# A nanobody against UDP-N-acetylglucosamine diphosphorylase

The surface of UDP-N-acetylglucosamine diphosphorylase covered by this nanobody consisted mostly of loops, with short stretches of strand. It was rich in acidic residues, glycines and serines, with some hydrophobic and basic side chains among them. All structures and effects on binding described here were computed, and none was tested by experiment.

Target sequence: MKYSEYQEKESERKRIAIAHLENGVDFADISSVYIDETVQIGAGTFIGPCVTLEGDTVIGANAKIYQNTRIRDSVIGDGVEIQSSVVLESSIGEESRIGPFAYVRPGSEIGRNCKIGDFVEVKNSTFGDGSKSAHLTYIGDSDIGEDVNLGCGVVFVNYDGTHKFRSTIGDGVFIGCNSNIISPVRIDDGAYVAAGSTITQDIPEDALGVARAKQKNIEGWATRRGLYNKKKKQLQKTEVHGGEEQ

Starting nanobody: EVQLVESGGGVVQPGGSLRLSCAASGFNFRTSKYYWYRQAAGIERELIASISVHNRIKYVDSVKGRFTISRDNSENTMYLQMNSLRAEDTGLYYCASEDVLKAGGPKPEDFYWGQGTLVTVSS

The predicted pose of the binder on its target:
Amino acid sequence: MKYSEYQEKESERKRIAIAHLENGVDFADISSVYIDETVQIGAGTFIGPCVTLEGDTVIGANAKIYQNTRIRDSVIGDGVEIQSSVVLESSIGEESRIGPFAYVRPGSEIGRNCKIGDFVEVKNSTFGDGSKSAHLTYIGDSDIGEDVNLGCGVVFVNYDGTHKFRSTIGDGVFIGCNSNIISPVRIDDGAYVAAGSTITQDIPEDALGVARAKQKNIEGWATRRGLYNKKKKQLQKTEVHGGEEQ
Amino acid sequence: EVQLVESGGGVVQPGGSLRLSCAASGFNFRTSKYYWYRQAAGIERELIASISVHNRIKYVDSVKGRFTISRDNSENTMYLQMNSLRAEDTGLYYCASEDVLKAGGPKPEDFYWGQGTLVTVSS
């Protein structure tokens, strides 16, 4: 690419961003944003630095699109906040909070007043109004109801090496941290999944699914094996040095 | 003014085909999710198909493989191609829309509705 062609692209980039500024969009740094001419942005929306908006993307009014966010071919509702995340071929309902460092992949429909937090990935899934997934979760090929809480580290296991499977999660379900949902399963309204479970069977309405080993405490084990004990080492050290005799 | 106008209903023999259209005006077609509902006599409306802003399509089991929903953003029109029609498909067919951008719930009572087009499947 010749330098003159680069300069023409830069002028067009700036022209597009200025047009949005004149239409009521607020920018932290026009020099670092890339907005395709096809993109629509509602008035009152804030665009942070290093944001890329591509294709047939429509962003509603009063949204906040913070730094280092990429959005392509997506519909972003009024009042949505997105932090340092990637959103592709998806829709996000009003007032939802996305990121930081979320990855919303094609085919996803996130409802209103949702939370998709840090290091959460959503793929080809529906995520009902009011539902929350705050940390380190993979939501693949799943239909998630309203007011669902997904604990940290939940994984929807949608692929067995050959085929992909889909799971359905009802309304008001709570899935405890570090649970694996081995798709396909149906978890009905109001059910709970105990933290650390690997779920392979459907869970009926209002039931608790528990699929983890029963805890056993083996007392004195670390001491008998001479393993790490930072607290005992610190205390023993203090007695030797601080108890200096006369 | 928001309007949805269905067309293409009629009388058809079992095994036949019909194509329904839903022409939309007065709102942003691009940012709306669209639905087909049907209502048989004495029964509440049932959702039969939907298409999202990104062409994610869902069907009720009774029509899967026989009906195809589609949308044409350049013509502001949604379609329902109905093949292999059965007597139990007889009813009044409604299109409905939901604007994903606007504040409010995605509840059917908040949708915009067409007037309906009658489909009769009989010999």

Residues are numbered sequentially along each chain, without an antibody numbering scheme. Each variant was made from the parent sequence, meaning the best design up to that point, and compared with it. Mutated positions always belong to the binder, whose binding loops are CDR1, CDR2 and CDR3.

## CDR2 and CDR3

The first variant combined S to G at position 52 in CDR2 with G to E at position 104 in CDR3. The starting nanobody could not be placed reliably on the target, so neither original residue had assignable contacts. The pair weakened predicted binding. The variant's placement was also uncertain, leaving no contacts to explain the result.

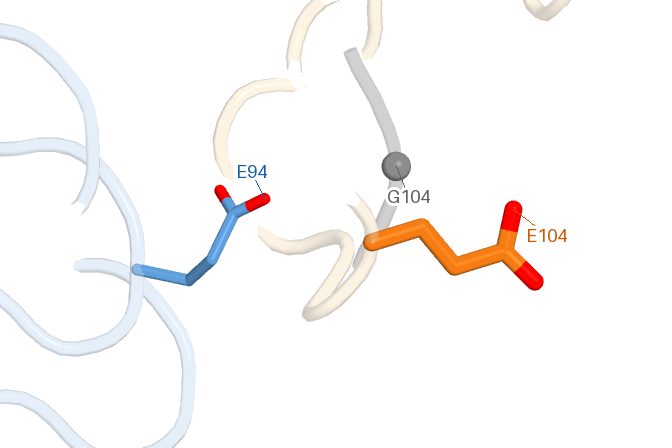
G to E at position 104 with target E94; close-ups show the old side chain in gray, the new one in orange and target residues in blue. Dashes in these pictures mark polar contacts in a single prediction; a bond that most other predictions lack is treated as absent in the text.

Next, H to I at position 54 in CDR2 was examined, again with no known contacts for the old residue. Predicted binding was greatly enhanced, and this variant became the parent sequence. The nanobody now took a defined position, with I54 resting against target S90, G107, S108 and E109. A branched, nonpolar side chain probably fitted these small residues and the carbon stem of the glutamate better than a polar ring did.

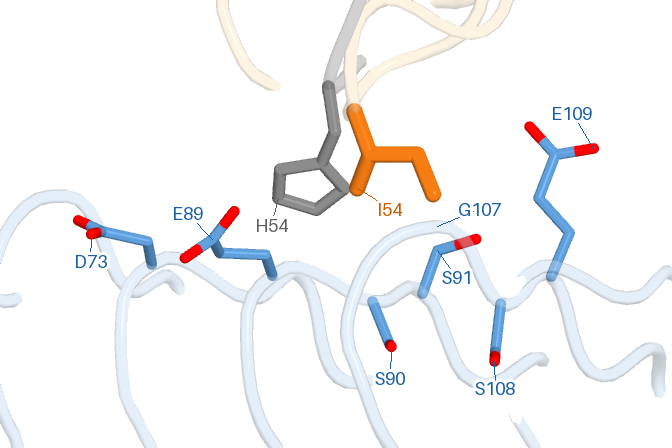
H to I at position 54 with target D73, E89, S90, S91, G107, S108 and E109.

I to H at position 54 replaced that packed isoleucine and came with K to R at position 102, where the lysine had only grazed target E94. According to the structural model, the pair sharply decreased binding. H54 lay against target E89, G107 and E109 and hydrogen-bonded to the G107 backbone, while R102 made only glancing contacts. New contacts elsewhere, including a salt bridge from binder K33 to target E109, did not compensate. Given the preceding variant, losing isoleucine was the likelier cause.

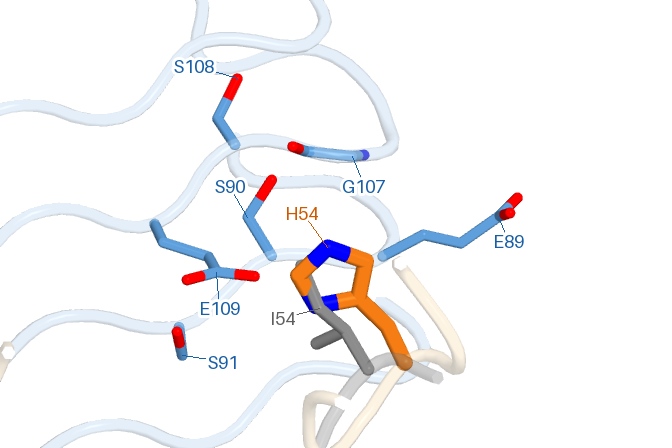
I to H at position 54 with target E89, S90, S91, G107, S108 and E109.

R to K at position 56 was paired with G to A at position 104. Binder R56 had formed a salt bridge with target D143, hydrogen-bonded to N124 and the G107 backbone, and leaned on E109 and T126. The binder's G104 backbone had hydrogen-bonded to target E94 and R112. The pair seemed to leave predicted affinity about where it was, and the parent sequence stood. K56 kept the G107 bond and stayed near the like-charged target R166 but lost the salt bridge, while A104 only brushed R112. The lost bonds were apparently dispensable here.

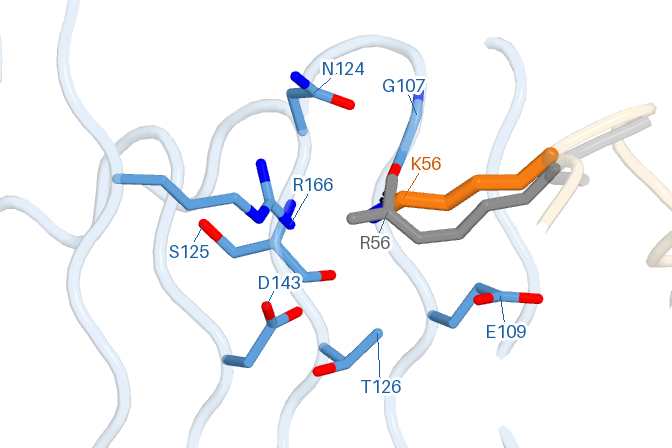
R to K at position 56 with target G107, E109, N124, T126, D143 and R166.

Within CDR3, A to R at position 103 accompanied P to D at position 106. The A103 backbone had hydrogen-bonded to target E94, and P106 had no lasting partner. When introduced, these mutations had essentially no effect on modelled binding and were not kept. R103 lay against target E94 and formed a salt bridge with E95, while D106 formed one with target R112. Such charge pairs may barely repay the cost of displacing water.

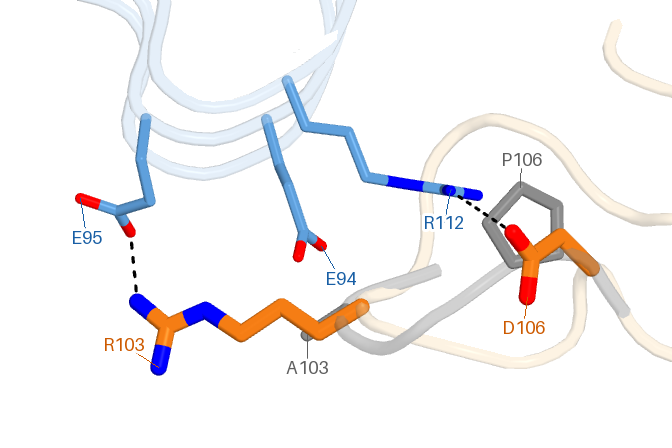
A to R at position 103 and P to D at position 106 with target E94, E95 and R112.

## CDR1 and CDR2

R to F at position 30 replaced a CDR1 arginine that had packed against target D56, formed a salt bridge with it and hydrogen-bonded to its backbone. The mutation greatly weakened predicted binding. The nanobody no longer had a dependable placement, plausibly because phenylalanine offered neither a positive charge nor a side-chain hydrogen bond.

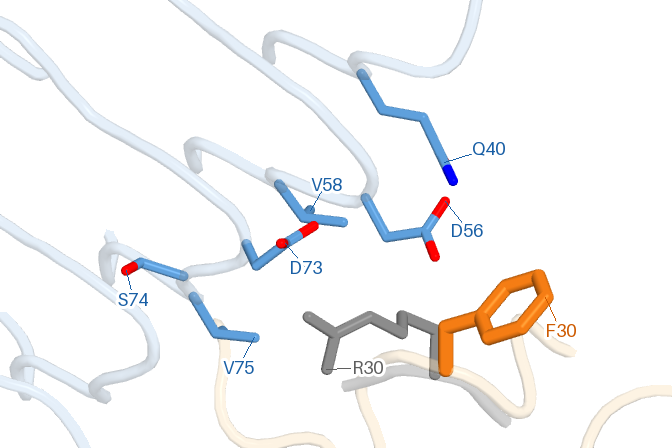
R to F at position 30 with target Q40, D56, V58, D73, S74 and V75.

R to Y at position 30 was then examined with I to R at position 54, changing the residues that met target D56 and the patch around target G107, respectively. Computed binding was much diminished. No reliable arrangement emerged, so the loss could not be divided between the mutations, although each removed a residue that earlier comparisons had favored.

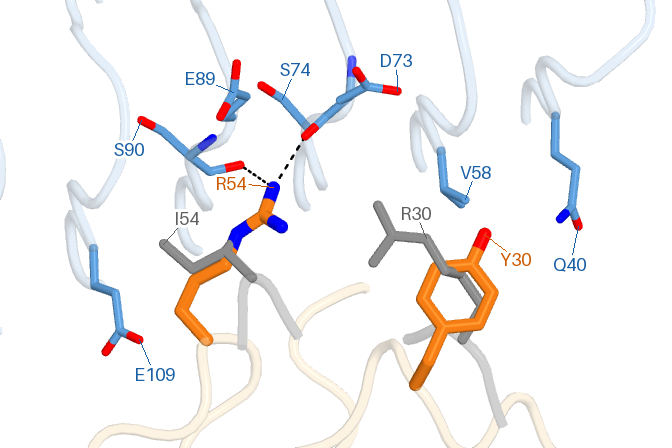
R to Y at position 30 and I to R at position 54 with target Q40, V58, D73, S74, E89, S90 and E109.

R to V at position 30 and I to H at position 54 altered the same contact points. The model indicated that they decreased binding severely. Placement was again uncertain. Valine presumably lacked the reach and charge to engage target D56, but histidine at position 54 could also have accounted for the drop.

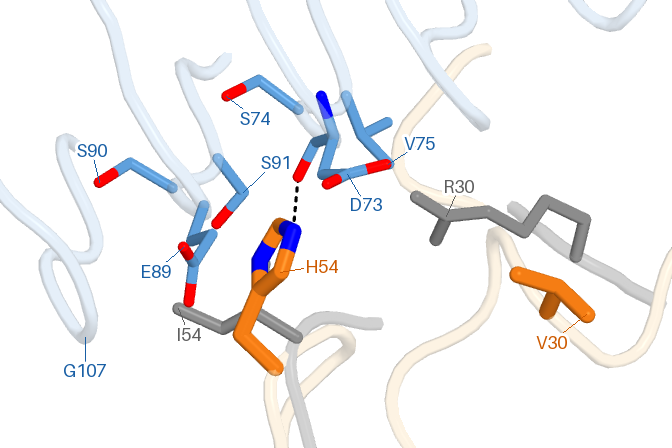
R to V at position 30 and I to H at position 54 with target D73, S74, V75, E89, S90, S91 and G107.

## CDR3 near target E94 and R112

A to G at position 103 came with P to S at position 106. In the parent sequence, A103 still bonded to target E94 through its backbone, and P106 made no persistent contact. The pair appeared to leave predicted affinity higher, and both mutations were carried forward. G103 only skimmed target G93, E94 and R112, and S106 found no regular partner. Elsewhere, however, binder T31 and V100 settled against target V75, and binder K102 formed a salt bridge with target D78. A more flexible loop may have let these residues seat better, though neither mutation was tested alone.

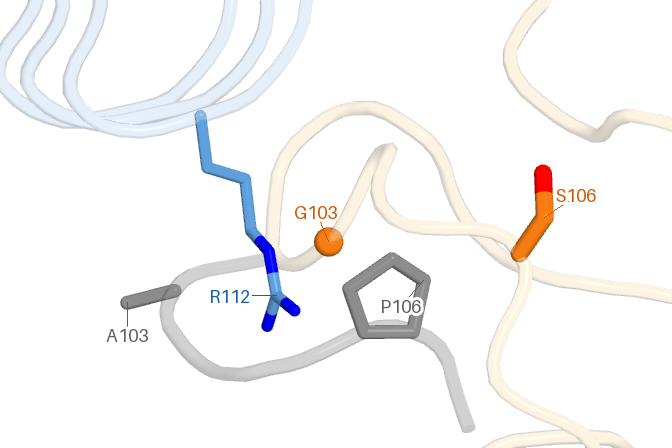
A to G at position 103 and P to S at position 106 with target R112, the earlier binder overlaid on the variant's pose.

## The loops around target V75

S to H at position 52 was combined with V to I at position 53. S52 had hydrogen-bonded to target E109, and V53 had rested on target V75. Once introduced, the pair badly impaired predicted binding. H52 lay against E109 and hydrogen-bonded to target S91 instead, I53 stayed on V75, and binder I54 lost contact with target S108. Enlarging adjacent side chains may have crowded CDR2.

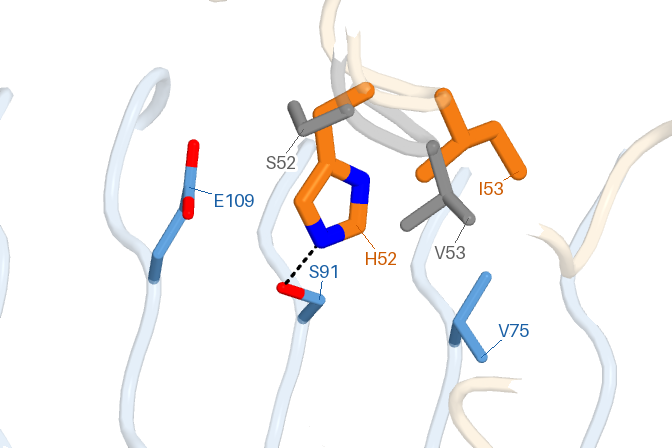
S to H at position 52 and V to I at position 53 with target V75, S91 and E109.

L to H at position 101 replaced a CDR3 leucine that had covered target V58 and G60 and shared a backbone-to-backbone hydrogen bond with D78. The mutation weakened modelled binding. H101 still met V58 and G60, touched target G77 and hydrogen-bonded to the I76 backbone, but the D78 bond disappeared. Binder V100 also left target V75, and binder K107 lost its salt bridge with target E146. The polar ring probably suited this nonpolar spot less well and shifted the loop.

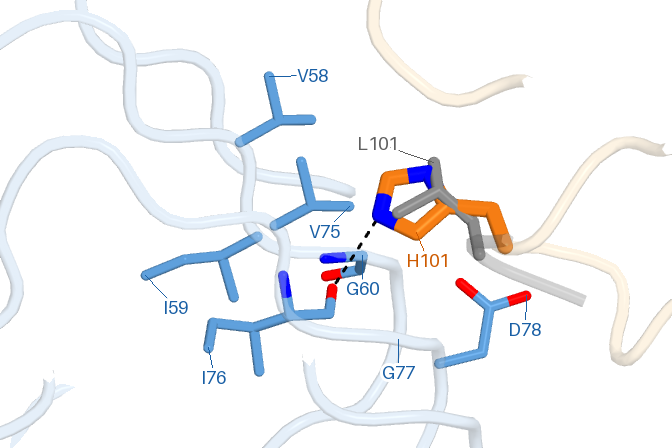
L to H at position 101 with target V58, I59, G60, V75, I76, G77 and D78.

Here V to M at position 53 was examined with K to T at position 58. The valine had contacted target V75, while the lysine had no consistent partner. Predicted binding was greatly diminished. M53 remained on V75 and T58 stayed unengaged. Binder E98 gained a salt bridge with target R112, but binder V100, K102 and K107 parted from target V75, D78 and E146, respectively. The longer methionine may have displaced CDR3, although position 58 could have contributed.

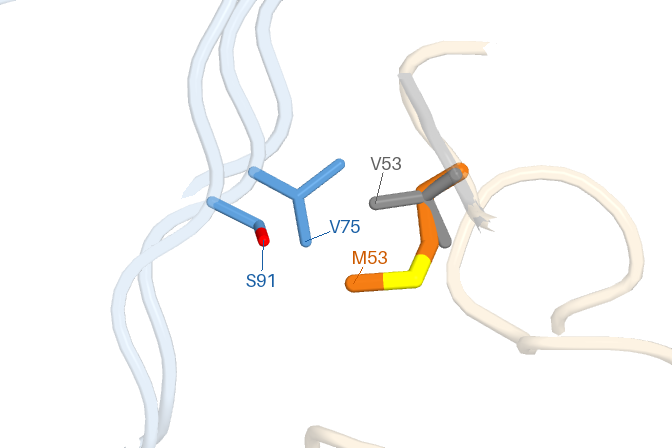
V to M at position 53 with target V75 and S91.

K to R at position 33 in CDR1 accompanied E to S at position 98 in CDR3. K33 had lightly touched target E109, and E98 had no stable target contact. According to the structural model, the pair increased binding, and both mutations entered the parent sequence. Neither new residue engaged the target consistently. The binder's G103 backbone gained a hydrogen bond to target E94, while binder K102 lost its salt bridge with target D78. These contacts did not explain the gain.

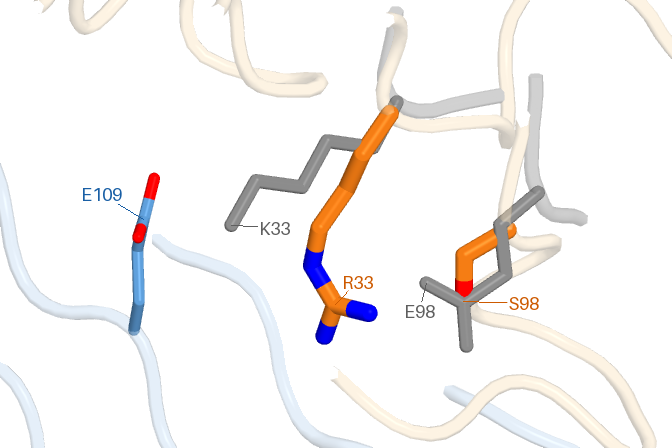
K to R at position 33 and E to S at position 98 with target E109.

V to L at position 53 changed only the CDR2 valine resting on target V75. It seemed to leave predicted affinity far lower. L53 reached target S91 as well as V75, but binder V100 lost its hold on V75, and the binder's G103 backbone switched from target E94 to R112. This isolated mutation suggested that space was limited, consistent with the variants carrying isoleucine or methionine here.

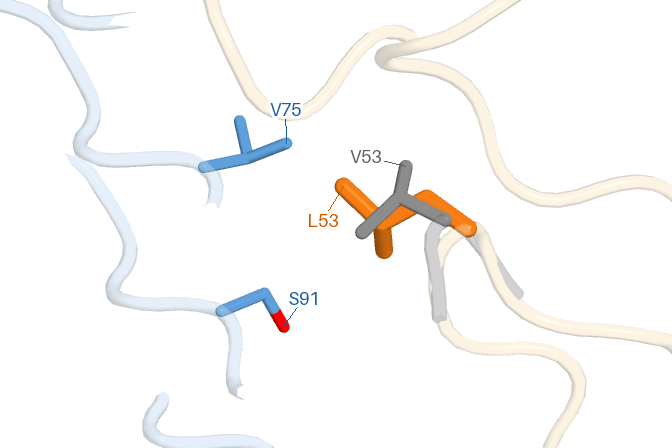
V to L at position 53 with target V75 and S91.

V to L at position 100 was paired with G to N at position 104. V100 had sat against target V75, and G104 now only grazed target E94 and R112. When introduced, the mutations impaired computed binding. L100 touched V75 and target S91, N104 had no regular partner, and the salt bridges from binder K107 to target E146 and binder D110 to target R112 were lost. Binder R56 gained bonds to target E109 and N124 without making up the difference. Either added bulk or the loss of glycine's flexibility could have moved CDR3.

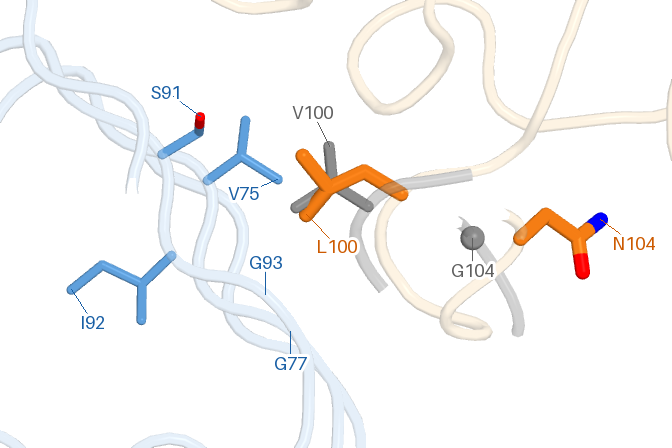
V to L at position 100 and G to N at position 104 with target V75, G77, S91, I92 and G93.

## Target D56 and E146

R to Y at position 30 was now made alone, replacing the arginine paired with target D56. It weakened predicted binding. The nanobody retained a defined placement, with Y30 hydrogen-bonding to target Q40 and lying against Q40 and V58. Binder S106 gained a hydrogen bond to target E146, and binder L101 slipped off target G60. As the other replacements here had suggested, an uncharged side chain was probably a poor substitute for arginine's grip on D56.

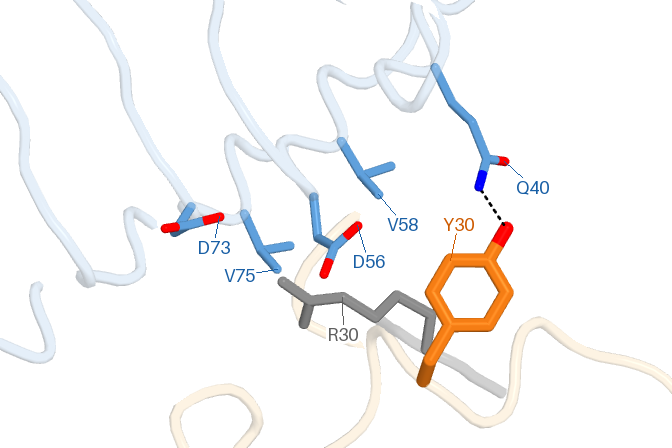
R to Y at position 30 with target Q40, D56, V58, D73 and V75.

K to R at position 107 was examined in CDR3, where the lysine had formed a salt bridge with target E146. Predicted binding was essentially unaffected, and the parent sequence was retained. R107 preserved the bridge, while binder I54 lost a contact with target E89. Either positive side chain appeared adequate.

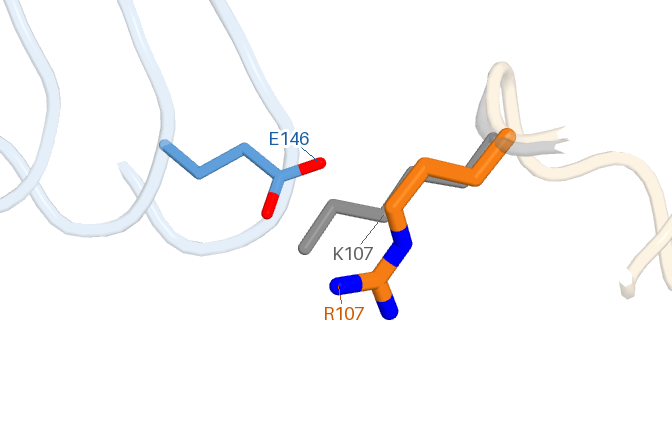
K to R at position 107 with target E146.

## The interface as a whole

The best design carried K to R at position 33, H to I at position 54, E to S at position 98, A to G at position 103 and P to S at position 106. It was predicted to bind far better than the starting nanobody, and its interface was modelled with confidence.

Its sequence: EVQLVESGGGVVQPGGSLRLSCAASGFNFRTSRYYWYRQAAGIERELIASISVINRIKYVDSVKGRFTISRDNSENTMYLQMNSLRAEDTGLYYCASSDVLKGGGSKPEDFYWGQGTLVTVSS

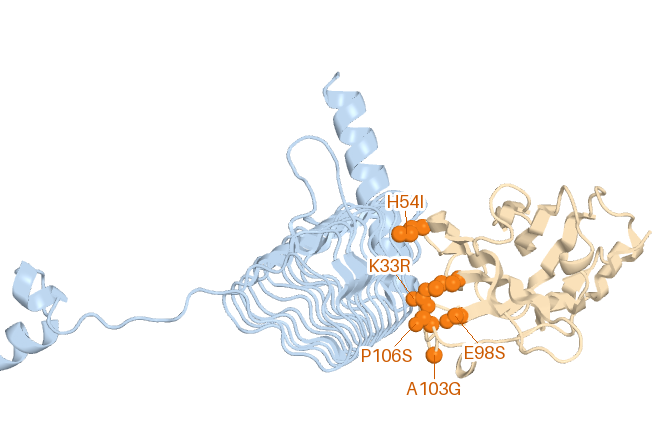
The whole complex, with the target in pale blue, the binder in pale orange and side chains that differ from the start as orange spheres.

The predictions favored closely fitted aliphatic side chains. The clearest was binder I54, against target E89, S90, G107 and E109. Small residues were preferred around target V75, which binder T31, V53 and V100 shared, while binder L101 covered target V58 and G60. A small polar S52 on the binder supplied a hydrogen bond to target E109.

Among the charged contacts, binder R30 with target D56 had the strongest support. Binder positions 56 and 107, facing target D143 and E146, appeared to accept either arginine or lysine, and binder D110 paired with target R112, though it was never varied. The binder's G103 with S106, and its R33 with S98, were favored as pairs, perhaps through effects on loop shape.

The predictions argued against uncharged replacements at binder position 30, side chains larger than valine at 53, and histidine at 54 or 101. Extra bulk at 52 or 100 and arginine at 54 were also suspect, though seen only alongside other mutations. Added salt bridges did not ensure better predicted binding, and on this surface they appeared to matter less than keeping the nonpolar side chains well seated.